The starting design was a 125-residue nanobody directed at an anti-sigma factor antagonist from Amycolatopsis.

Target: MDDATRAGSPLLRISHRCVGTTHVIEVAGEVDAATAPELGRAAGPEFVDPAVAGLVVDLTGVGFIDSAGLTMLARLHSRTRERGAAFTVVAATHAVKRALRITGLDELFTVASELDGDLRPE

Starting nanobody: EVQLVESGGGLVQPGGSLRLSCAASGVTFSNVVVGWFRQAPGKGREFVATHITSSYGSRTNYADSVKGRFTISRDNAGNSVYLQMNSLRAEDTAVYYCLFFTQVGGRRPHLYDYWGQGTQVTVSS

Structure prediction before any mutation:
């Protein structure tokens, strides 16, 4: 029963935009083994213009992330670096900040507590 | 109840090696982050190494200060994590804590972090 109402429903919501040379992926909900593939698709090569100099993954709306979600972020970081582009994660919730600190990924990624004003929608 | 028992600390001369072990009991883990943190006297607890296991594979991450000298590993069958520390330096002196960070629960799991009590590593001539 519960699975039917959530099979097509977004435990994860994603929006995309480009601001100058930066691609911003805004994410809300939960990033786990069931939803991480959607994040991967949204931030993969299909959504990153070769002219884009940076990828920002905005996790402000994310209340839960597990090892599958963290692995996906690390993969996106690696792929973005291979293209010579910058990779930034916006982390505001306690759950996400703690997960990044515990894995040491906050020393690997550029992590901000909020979107840069230049990147916010106007 | 989950319990973590660290071992393998001790006194060693600069340039020496130690292998730290951390055994977990009380749960079976999958899709887990395991790692090591350390705390030197008068300083905050700092990240040392982590091993992330997930359905997308595994990854390791190391603090820059230990890359090339320390290796994290784990034994899934034994629920143990290890830290091989080579080429030890005086600045590696600290209490080392192991960490298991894993999900608990069904469809809406919660992440829990479990910490050991620490094992002392002293690097001194």
């Amino acid at each position: 029963m519960d699975d039917a109402t959530r099979a097509g429903s977004p435990l994860l919501r994603i929006s995309h935009r480009c601001v100058g040379t930066t691609h911003v992926i805004e994410v809300a909900g939960e990033v786990d083994a069931a939803t991480a593939p959607e994040l991967g698709r949204a931030a993969g090569p299909e959504f990153v213009d070769p002219a884009v100099a940076g990828l920002v993954v905005d996790l402000t709306g994310v209340g839960f992330i597990d090892s599958a979600g963290l692995t996906m972020l690390a993969r996106l970081h690696s792929r973005t670096r291979e293209r010579g582009a910058a990779f930034t994660v916006v982390a505001a919730t306690h759950a996400v900040k703690r997960a990044l600190r515990i894995t040491g990924l906050d020393e690997l990624f550029t992590v901000a507590s909020e979107l840069d004003g230049d990147l916010r929608p106007e | 109840e989950v319990q973590l028992v660290e071992s393998g600390g001790g006194l060693v001369q600069p340039g020496g090696s130690l292998r730290l072990s951390c055994a977990a009991s009380g749960v079976t883990f999958s899709n887990v982050v395991v790692g090591w943190f350390r705390q030197a006297p008068g300083k905050g607890r700092e990240f040392v190494a982590t091993h992330i296991t997930s359905s997308y594979g595994s990854r390791t991450n190391y603090a820059d200060s230990v890359k090339g000298r320390f290796t994290i590993s784990r034994d899934n069958a034994g629920n143990s994590v290890y830290l091989q520390m080579n080429s030890l330096r005086a600045e590696d002196t600290a209490v080392y804590y192991c960490l298991f960070f894993t999900q608990v629960g069904g469809r809406r799991p919660h992440l829990y972090d479990y910490w050991g009590q620490g094992t002392q590593v002293t690097v001194s001539s």

With no laboratory measurements, every structure here was computed and every effect judged from a prediction of the interface. Numbering is sequential along each chain, rather than by an antibody scheme.

The nanobody's CDR2 lay against target helix residues A68, T71 and M72, reaching across to A36 and P37. CDR3 covered target F64 and D66 and formed salt bridges to E30 and R98. Framework and CDR side chains together surrounded target I102 and T103. Each candidate below edited the parent, meaning the best nanobody up to that point.

## Candidate 1: V33A/R107P/D113S

Binder V33 rested on target S67 and T103, while R107 had no steady partner. Binder D113 touched target I102 and paired with R98. Predicted binding was much weaker, and the model could not place the candidate reliably. Losing both packing and a salt bridge may explain this, though proline could also have distorted CDR3.

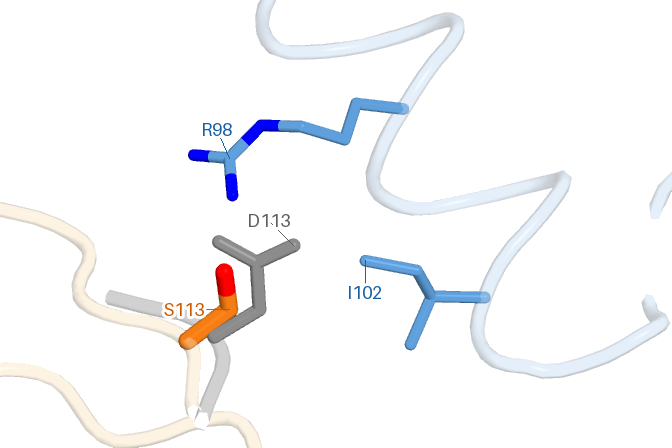
D113S on the parent's pose near target R98 and I102, with the old side chain gray, the new one orange and target residues blue. Only one of the repeated predictions is pictured each time, with dashes for its possible hydrogen bonds; the text follows the consensus of the predictions, so the two can differ.

## Candidate 2: I52V/Y56M/L111V

Binder I52 contacted target L105, and L111 lay on target F64 and D66. Binder Y56 covered target A36, P37, A68 and M72 and hydrogen-bonded to the A33 backbone. The candidate badly underperformed in silico, with no dependable binding position. Shrinking three contact residues together may have removed too much packing.

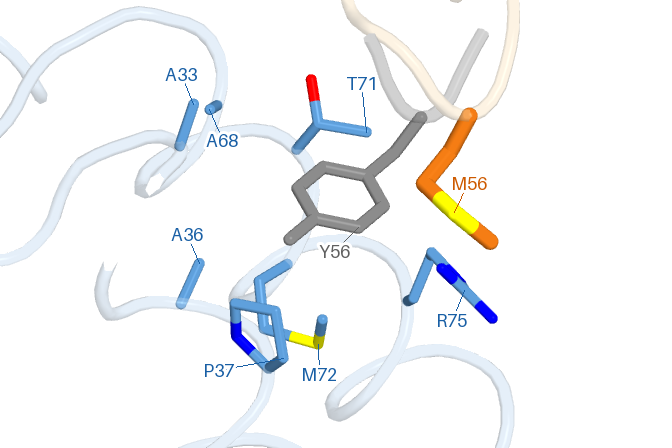
Y56M on the parent's pose, among target A33, A36, P37, A68 and M72.

## Candidate 3: S54L/S55K/Y56R

Three neighbors in CDR2 changed: S54, which sat against target A68 and hydrogen-bonded to T71; S55, which grazed target A33; and Y56 on its nonpolar patch. The modelled interface deteriorated sharply, leaving no trustworthy arrangement. Added bulk and two positive charges probably suited this largely hydrophobic surface poorly.

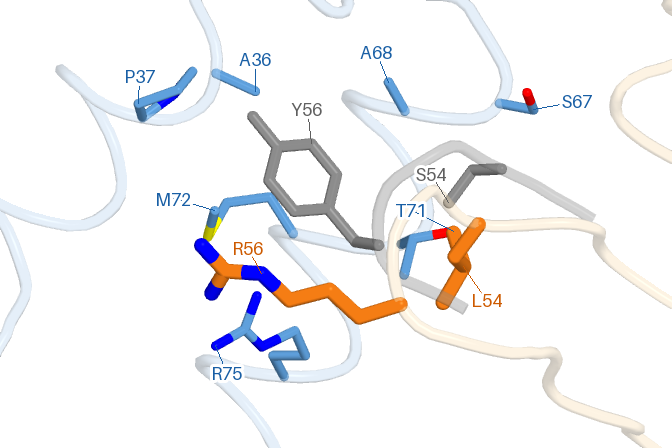
S54L/Y56R on the parent's pose, near target A68, T71, M72 and R75.

## Candidate 4: Y56Q

Glutamine replaced the binder tyrosine lying across target A36, P37, A68 and M72. The edit was predicted to impair binding, and the complex became uncertain. Glutamine can form hydrogen bonds, but it probably could not replace the ring's nonpolar surface.

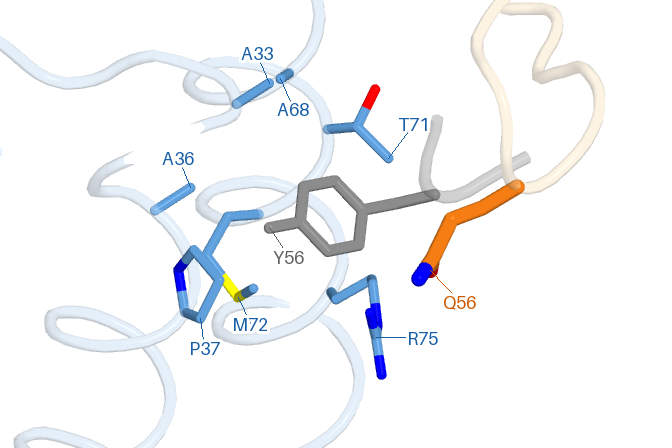
Y56Q on the parent's pose, beside target A36, P37, A68 and M72.

## Candidate 5: L111N

Binder L111, in CDR3, lay against target F64 and D66. With asparagine there, predicted binding was much stronger, and this candidate became the parent. N111 kept only the F64 contact, while binder W115 gained one with target I102. A small polar residue may sit more comfortably beside an aspartate, though the contacts do not explain so large a gain.

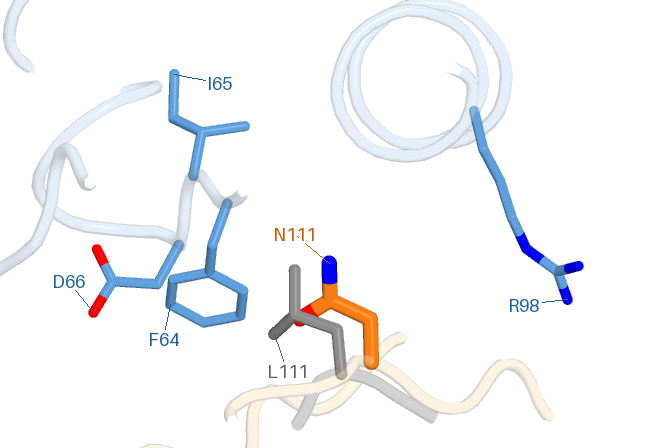
L111N with target F64, I65, D66 and R98.

## Candidate 6: Q103R/Y112V/D113E

Binder Q103 touched target D66 and S67, hydrogen-bonding to the S67 backbone. Binder Y112 had no consistent contact, and D113 paired with target R98. The trio outperformed the parent in silico and was carried forward.

Binder R103 formed salt bridges to target D32 and D66 and lay against F64. Binder E113 preserved the pairing with target R98, V112 stayed clear, and T50 lost a hydrogen bond to the target T103 backbone. Arginine beside two acids is a plausible explanation, but no edit was tested alone.

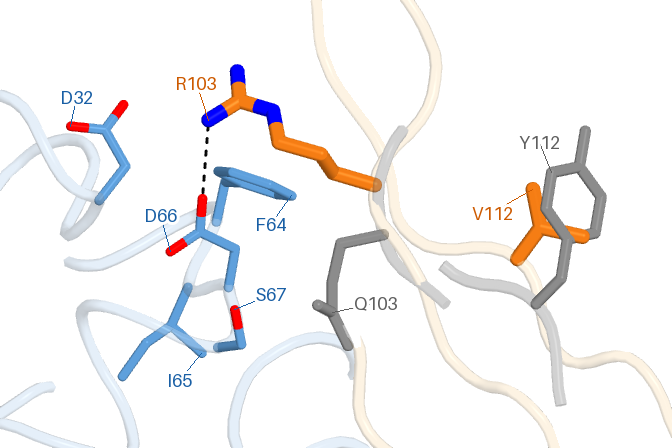
Q103R/Y112V with target D32, F64, D66 and S67.

## Candidate 7: N111L

In this parent, binder N111 touched target F64 and hydrogen-bonded to the I65 backbone. Restoring leucine made the nanobody less likely to bind, by the model. L111 contacted target F64 and D66, and its backbone hydrogen-bonded to R98, but binder R103 lost its packing against target D66. Leucine's side chain cannot bond to the target backbone, which may have outweighed its new contacts.

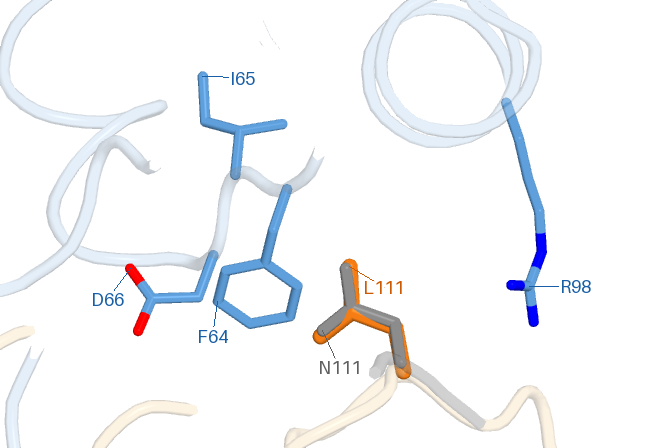
N111L beside target F64, I65, D66 and R98.

## Candidate 8: T50A/S55K/P109V

Binder T50 rested on target T103, S55 brushed target A33 and A68, and P109 lay on target E30 and F64. Predicted binding fell steeply, with no convincing placement. Proline may have held CDR3 in shape, but the shortened side chain at 50 or the added lysine could also be responsible.

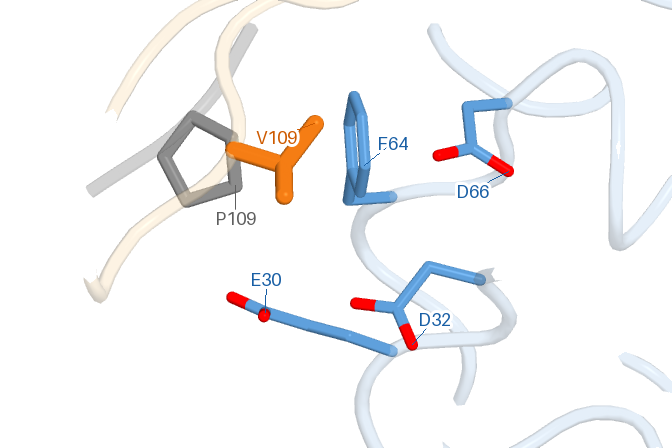
P109V on the parent's pose, near target E30, D32, F64 and D66.

## Candidate 9: S54G/R59M/E113Q

Binder S54 hydrogen-bonded to target T71, and E113 paired with target R98. Binder R59 touched target A74 and R75, putting two positive charges close together. Predicted binding was essentially unchanged, so the parent stayed.

G54 made only glancing contact, M59 settled on target A74 and L105, and Q113 touched target I102 without the salt bridge. Relief from charge repulsion may have offset the lost polar bonds, or none of them mattered much.

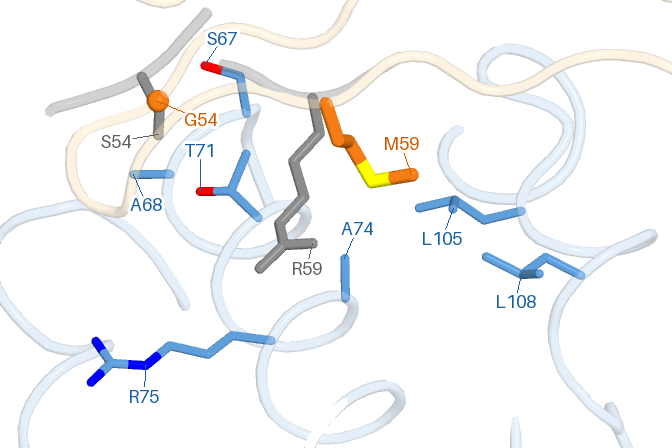
S54G/R59M with target S67, A68, T71, A74, R75 and L105.

## Candidate 10: G57L

Binder G57 only skimmed target T71. With leucine in its place, the candidate performed about as well as the parent in silico and was not kept. L57 leaned on T71, but binder F47 lost contact with target E107, and binder R59 with target R75. The gain and losses may have cancelled.

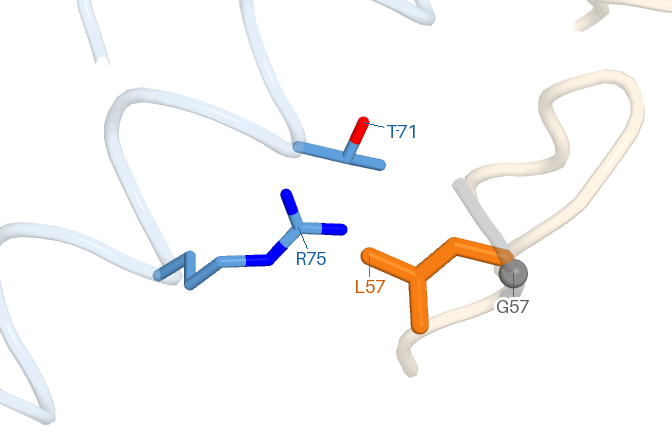
G57L next to target T71 and R75.

## Candidate 11: Y56R

Binder Y56 covered target A33, A36, P37 and A68, with hydrogen bonds to the A33 backbone and, through its own backbone, to R75. Arginine was predicted to impair binding severely, and no reliable complex emerged. A positive charge on a nonpolar patch, close to target R75, was the likely problem.

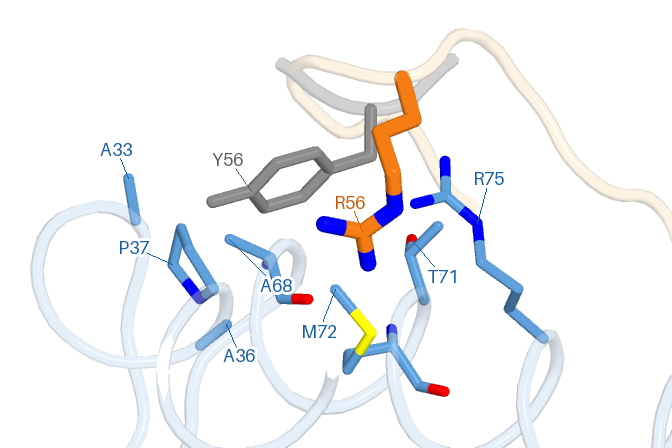
Y56R on the parent's pose, among target A33, A36, P37, A68 and R75.

## Candidate 12: S54M

Binder S54 nestled against target S67 and A68 and hydrogen-bonded to T71. With methionine, the modelled interface deteriorated greatly. M54 touched all three without that bond. Binder T53 also lost its hydrogen bond to target S67, and Y56 lost its bond to target A33 and its contact with A36. Since glycine was tolerated in candidate 9, crowding seems a likelier cause than the missing hydroxyl.

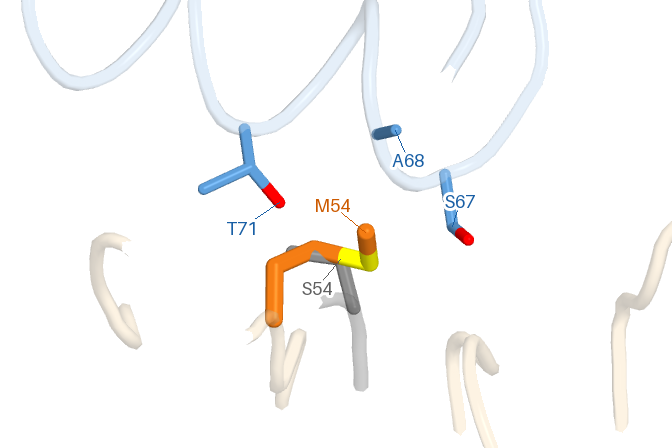
S54M against target S67, A68 and T71.

## Candidate 13: I52Q/R59Y/N111V

Binder I52 sat on target S67 and T103, R59 on target A74 and R75, and N111 bonded to the target I65 backbone. The candidate was far less likely to bind, by the model, which found no settled orientation. Valine lacks asparagine's amide and glutamine is more polar than isoleucine, but the blame cannot be apportioned.

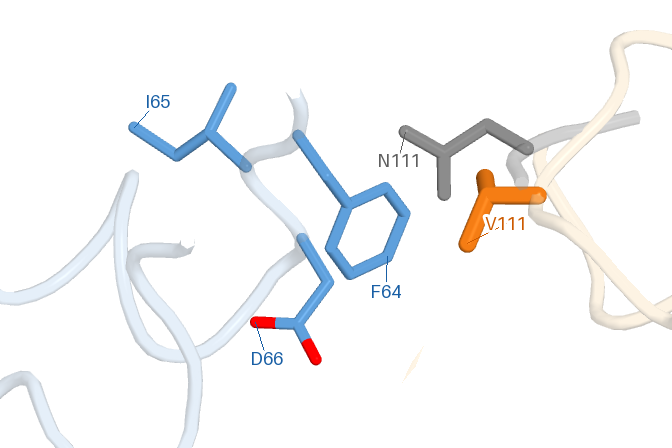
N111V on the parent's pose, beside target F64, I65 and D66.

## Candidate 14: V32S/Y56L/R107Y

Binder V32 grazed target S67, Y56 spanned target A33, A36, P37 and A68, and R107 had no lasting contact. The modelled interface improved, making this the new parent.

L56 lay on target A68, T71 and M72 and retained the backbone hydrogen bond to R75. Binder T50 regained its bond to the target T103 backbone. S32 and Y107 made only faint contact, with target S67 and E30 respectively. Leucine's fit to the helix may have helped, though the gain belongs to the three edits together.

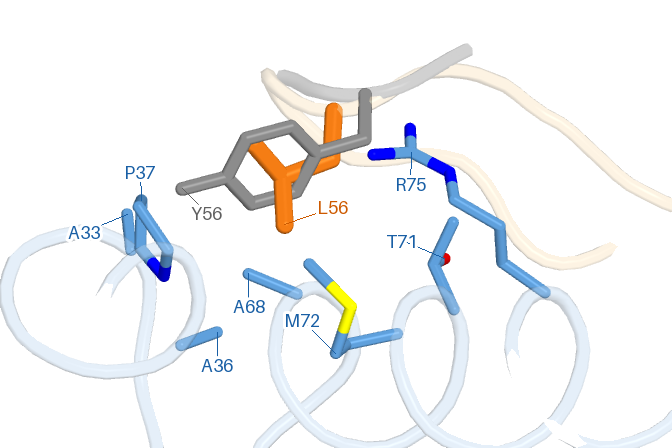
Y56L with target A36, P37, A68, T71, M72 and R75.

## Candidate 15: S32T/L56Q/R103E

Binder S32 brushed target S67, L56 covered target A68, T71 and M72, and R103 bridged target D32 and D66. The candidate underperformed heavily in silico.

The nanobody shifted, leaving binder E103 near the like charge of target D66 and Q56 on target A36, P37 and A68. T32 remained peripheral, while binder P109 and N111 lost target E30 and F64 respectively. Charge reversal and a polar residue at 56 probably both contributed.

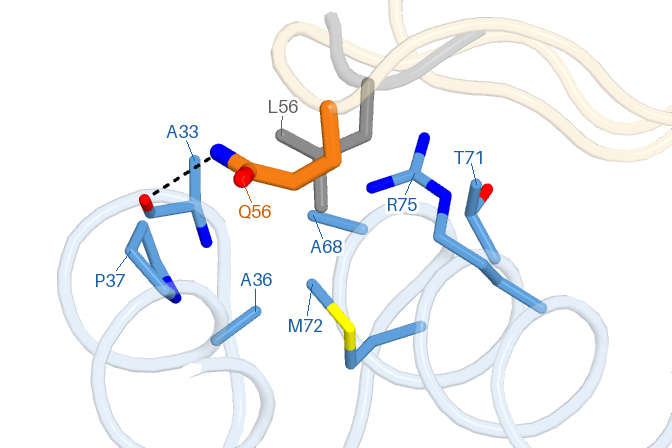
L56Q among target A36, P37, A68, M72 and R75.

## Candidate 16: N111L

Leucine again replaced the binder asparagine that touched target F64 and bonded to the I65 backbone, now in the newer parent. Predicted binding was far weaker. The nanobody moved, putting L111 on target L108, and binder R103 and P109 lost their packing on target D66 and E30 respectively. This suggests that asparagine helped anchor CDR3.

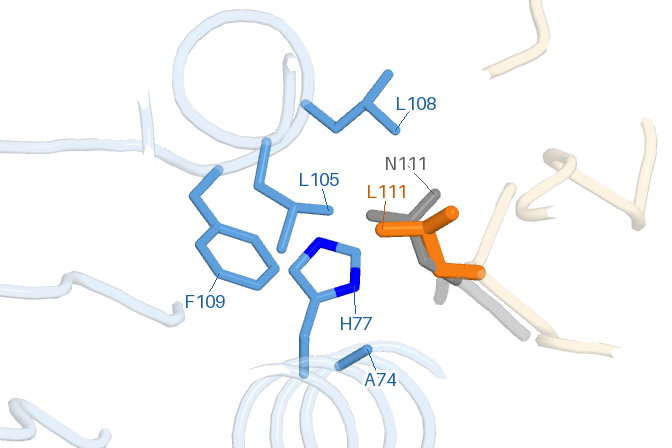
N111L with the parent laid onto the candidate's pose, near target A74, H77, L105 and L108.

## Candidate 17: S55T

Binder S55 lightly touched target A33 and A68. Threonine made no real difference to predicted binding, and the parent was retained. T55 was just as marginal, although binder N61 gained a hydrogen bond to the target G104 backbone. An extra methyl group probably had little to engage here.

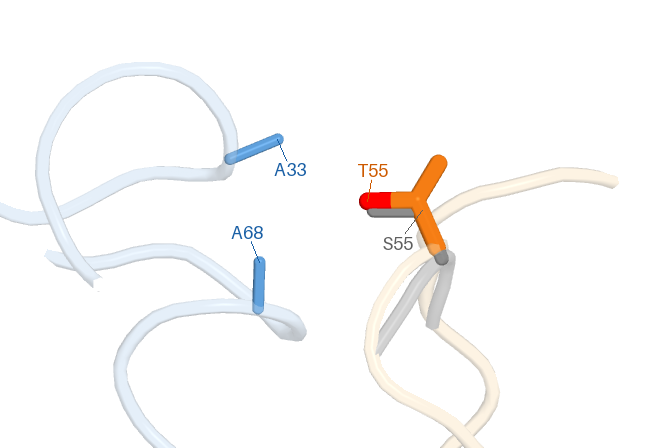
S55T beside target A33 and A68.

## Candidate 18: N111R

Arginine replaced binder N111 at target F64 and I65. The modelled interface deteriorated drastically, and the nanobody could not be positioned with confidence. The side chain was probably too long for this site, and its charge may have been repelled by target R98.

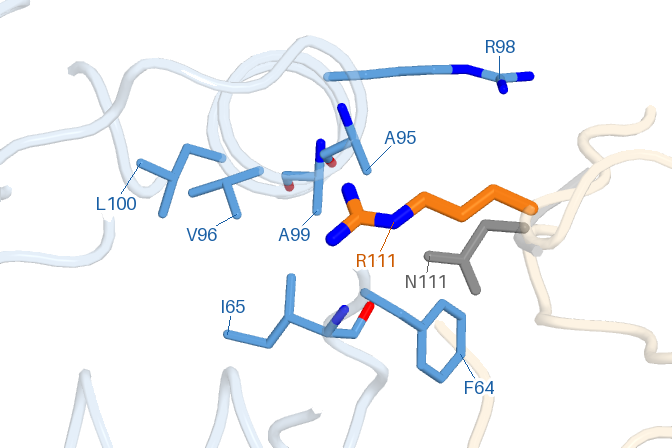
N111R on the parent's pose, near target F64, I65, R98 and A99.

## What the predictions favor

Candidate 14 was the best overall, carrying V32S/Y56L/Q103R/R107Y/L111N/Y112V/D113E. Its interface was modelled confidently, and its predicted binding was much stronger than the starting design's.

Final nanobody: EVQLVESGGGLVQPGGSLRLSCAASGVTFSNSVVGWFRQAPGKGREFVATHITSSLGSRTNYADSVKGRFTISRDNAGNSVYLQMNSLRAEDTAVYYCLFFTRVGGYRPHNVEYWGQGTQVTVSS

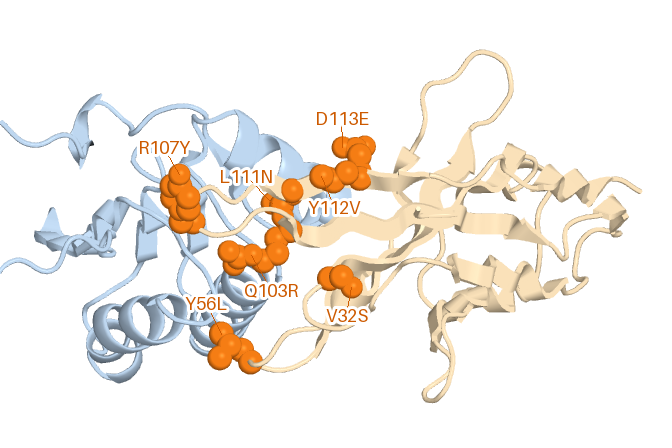
The final complex, with the target pale blue, the binder pale orange and side chains that differ from the start as orange spheres.

The predictions favor a small polar amide at binder 111, beside target F64 and the I65 backbone. Asparagine beat leucine in every direct comparison, and arginine fared poorly. They also favor arginine at binder 103, facing target D32 and D66, although that evidence came from combined edits.

Along the target's A68 to M72 helix, the model prefers a small residue at binder 54 and a hydrophobic one, leucine or tyrosine, at 56. Around target I102 and T103, binder F37, F47, L99, F101 and W115 supplied nonpolar packing whose importance was never tested by an edit. Binder E113 paired with target R98, but that bridge may be dispensable, and conservative change at 55 or leucine at 57 made little difference.

By these predictions, a binder should avoid bulk at 54, glutamine or arginine at 56, leucine or arginine at 111 and, probably, negative charge at 103.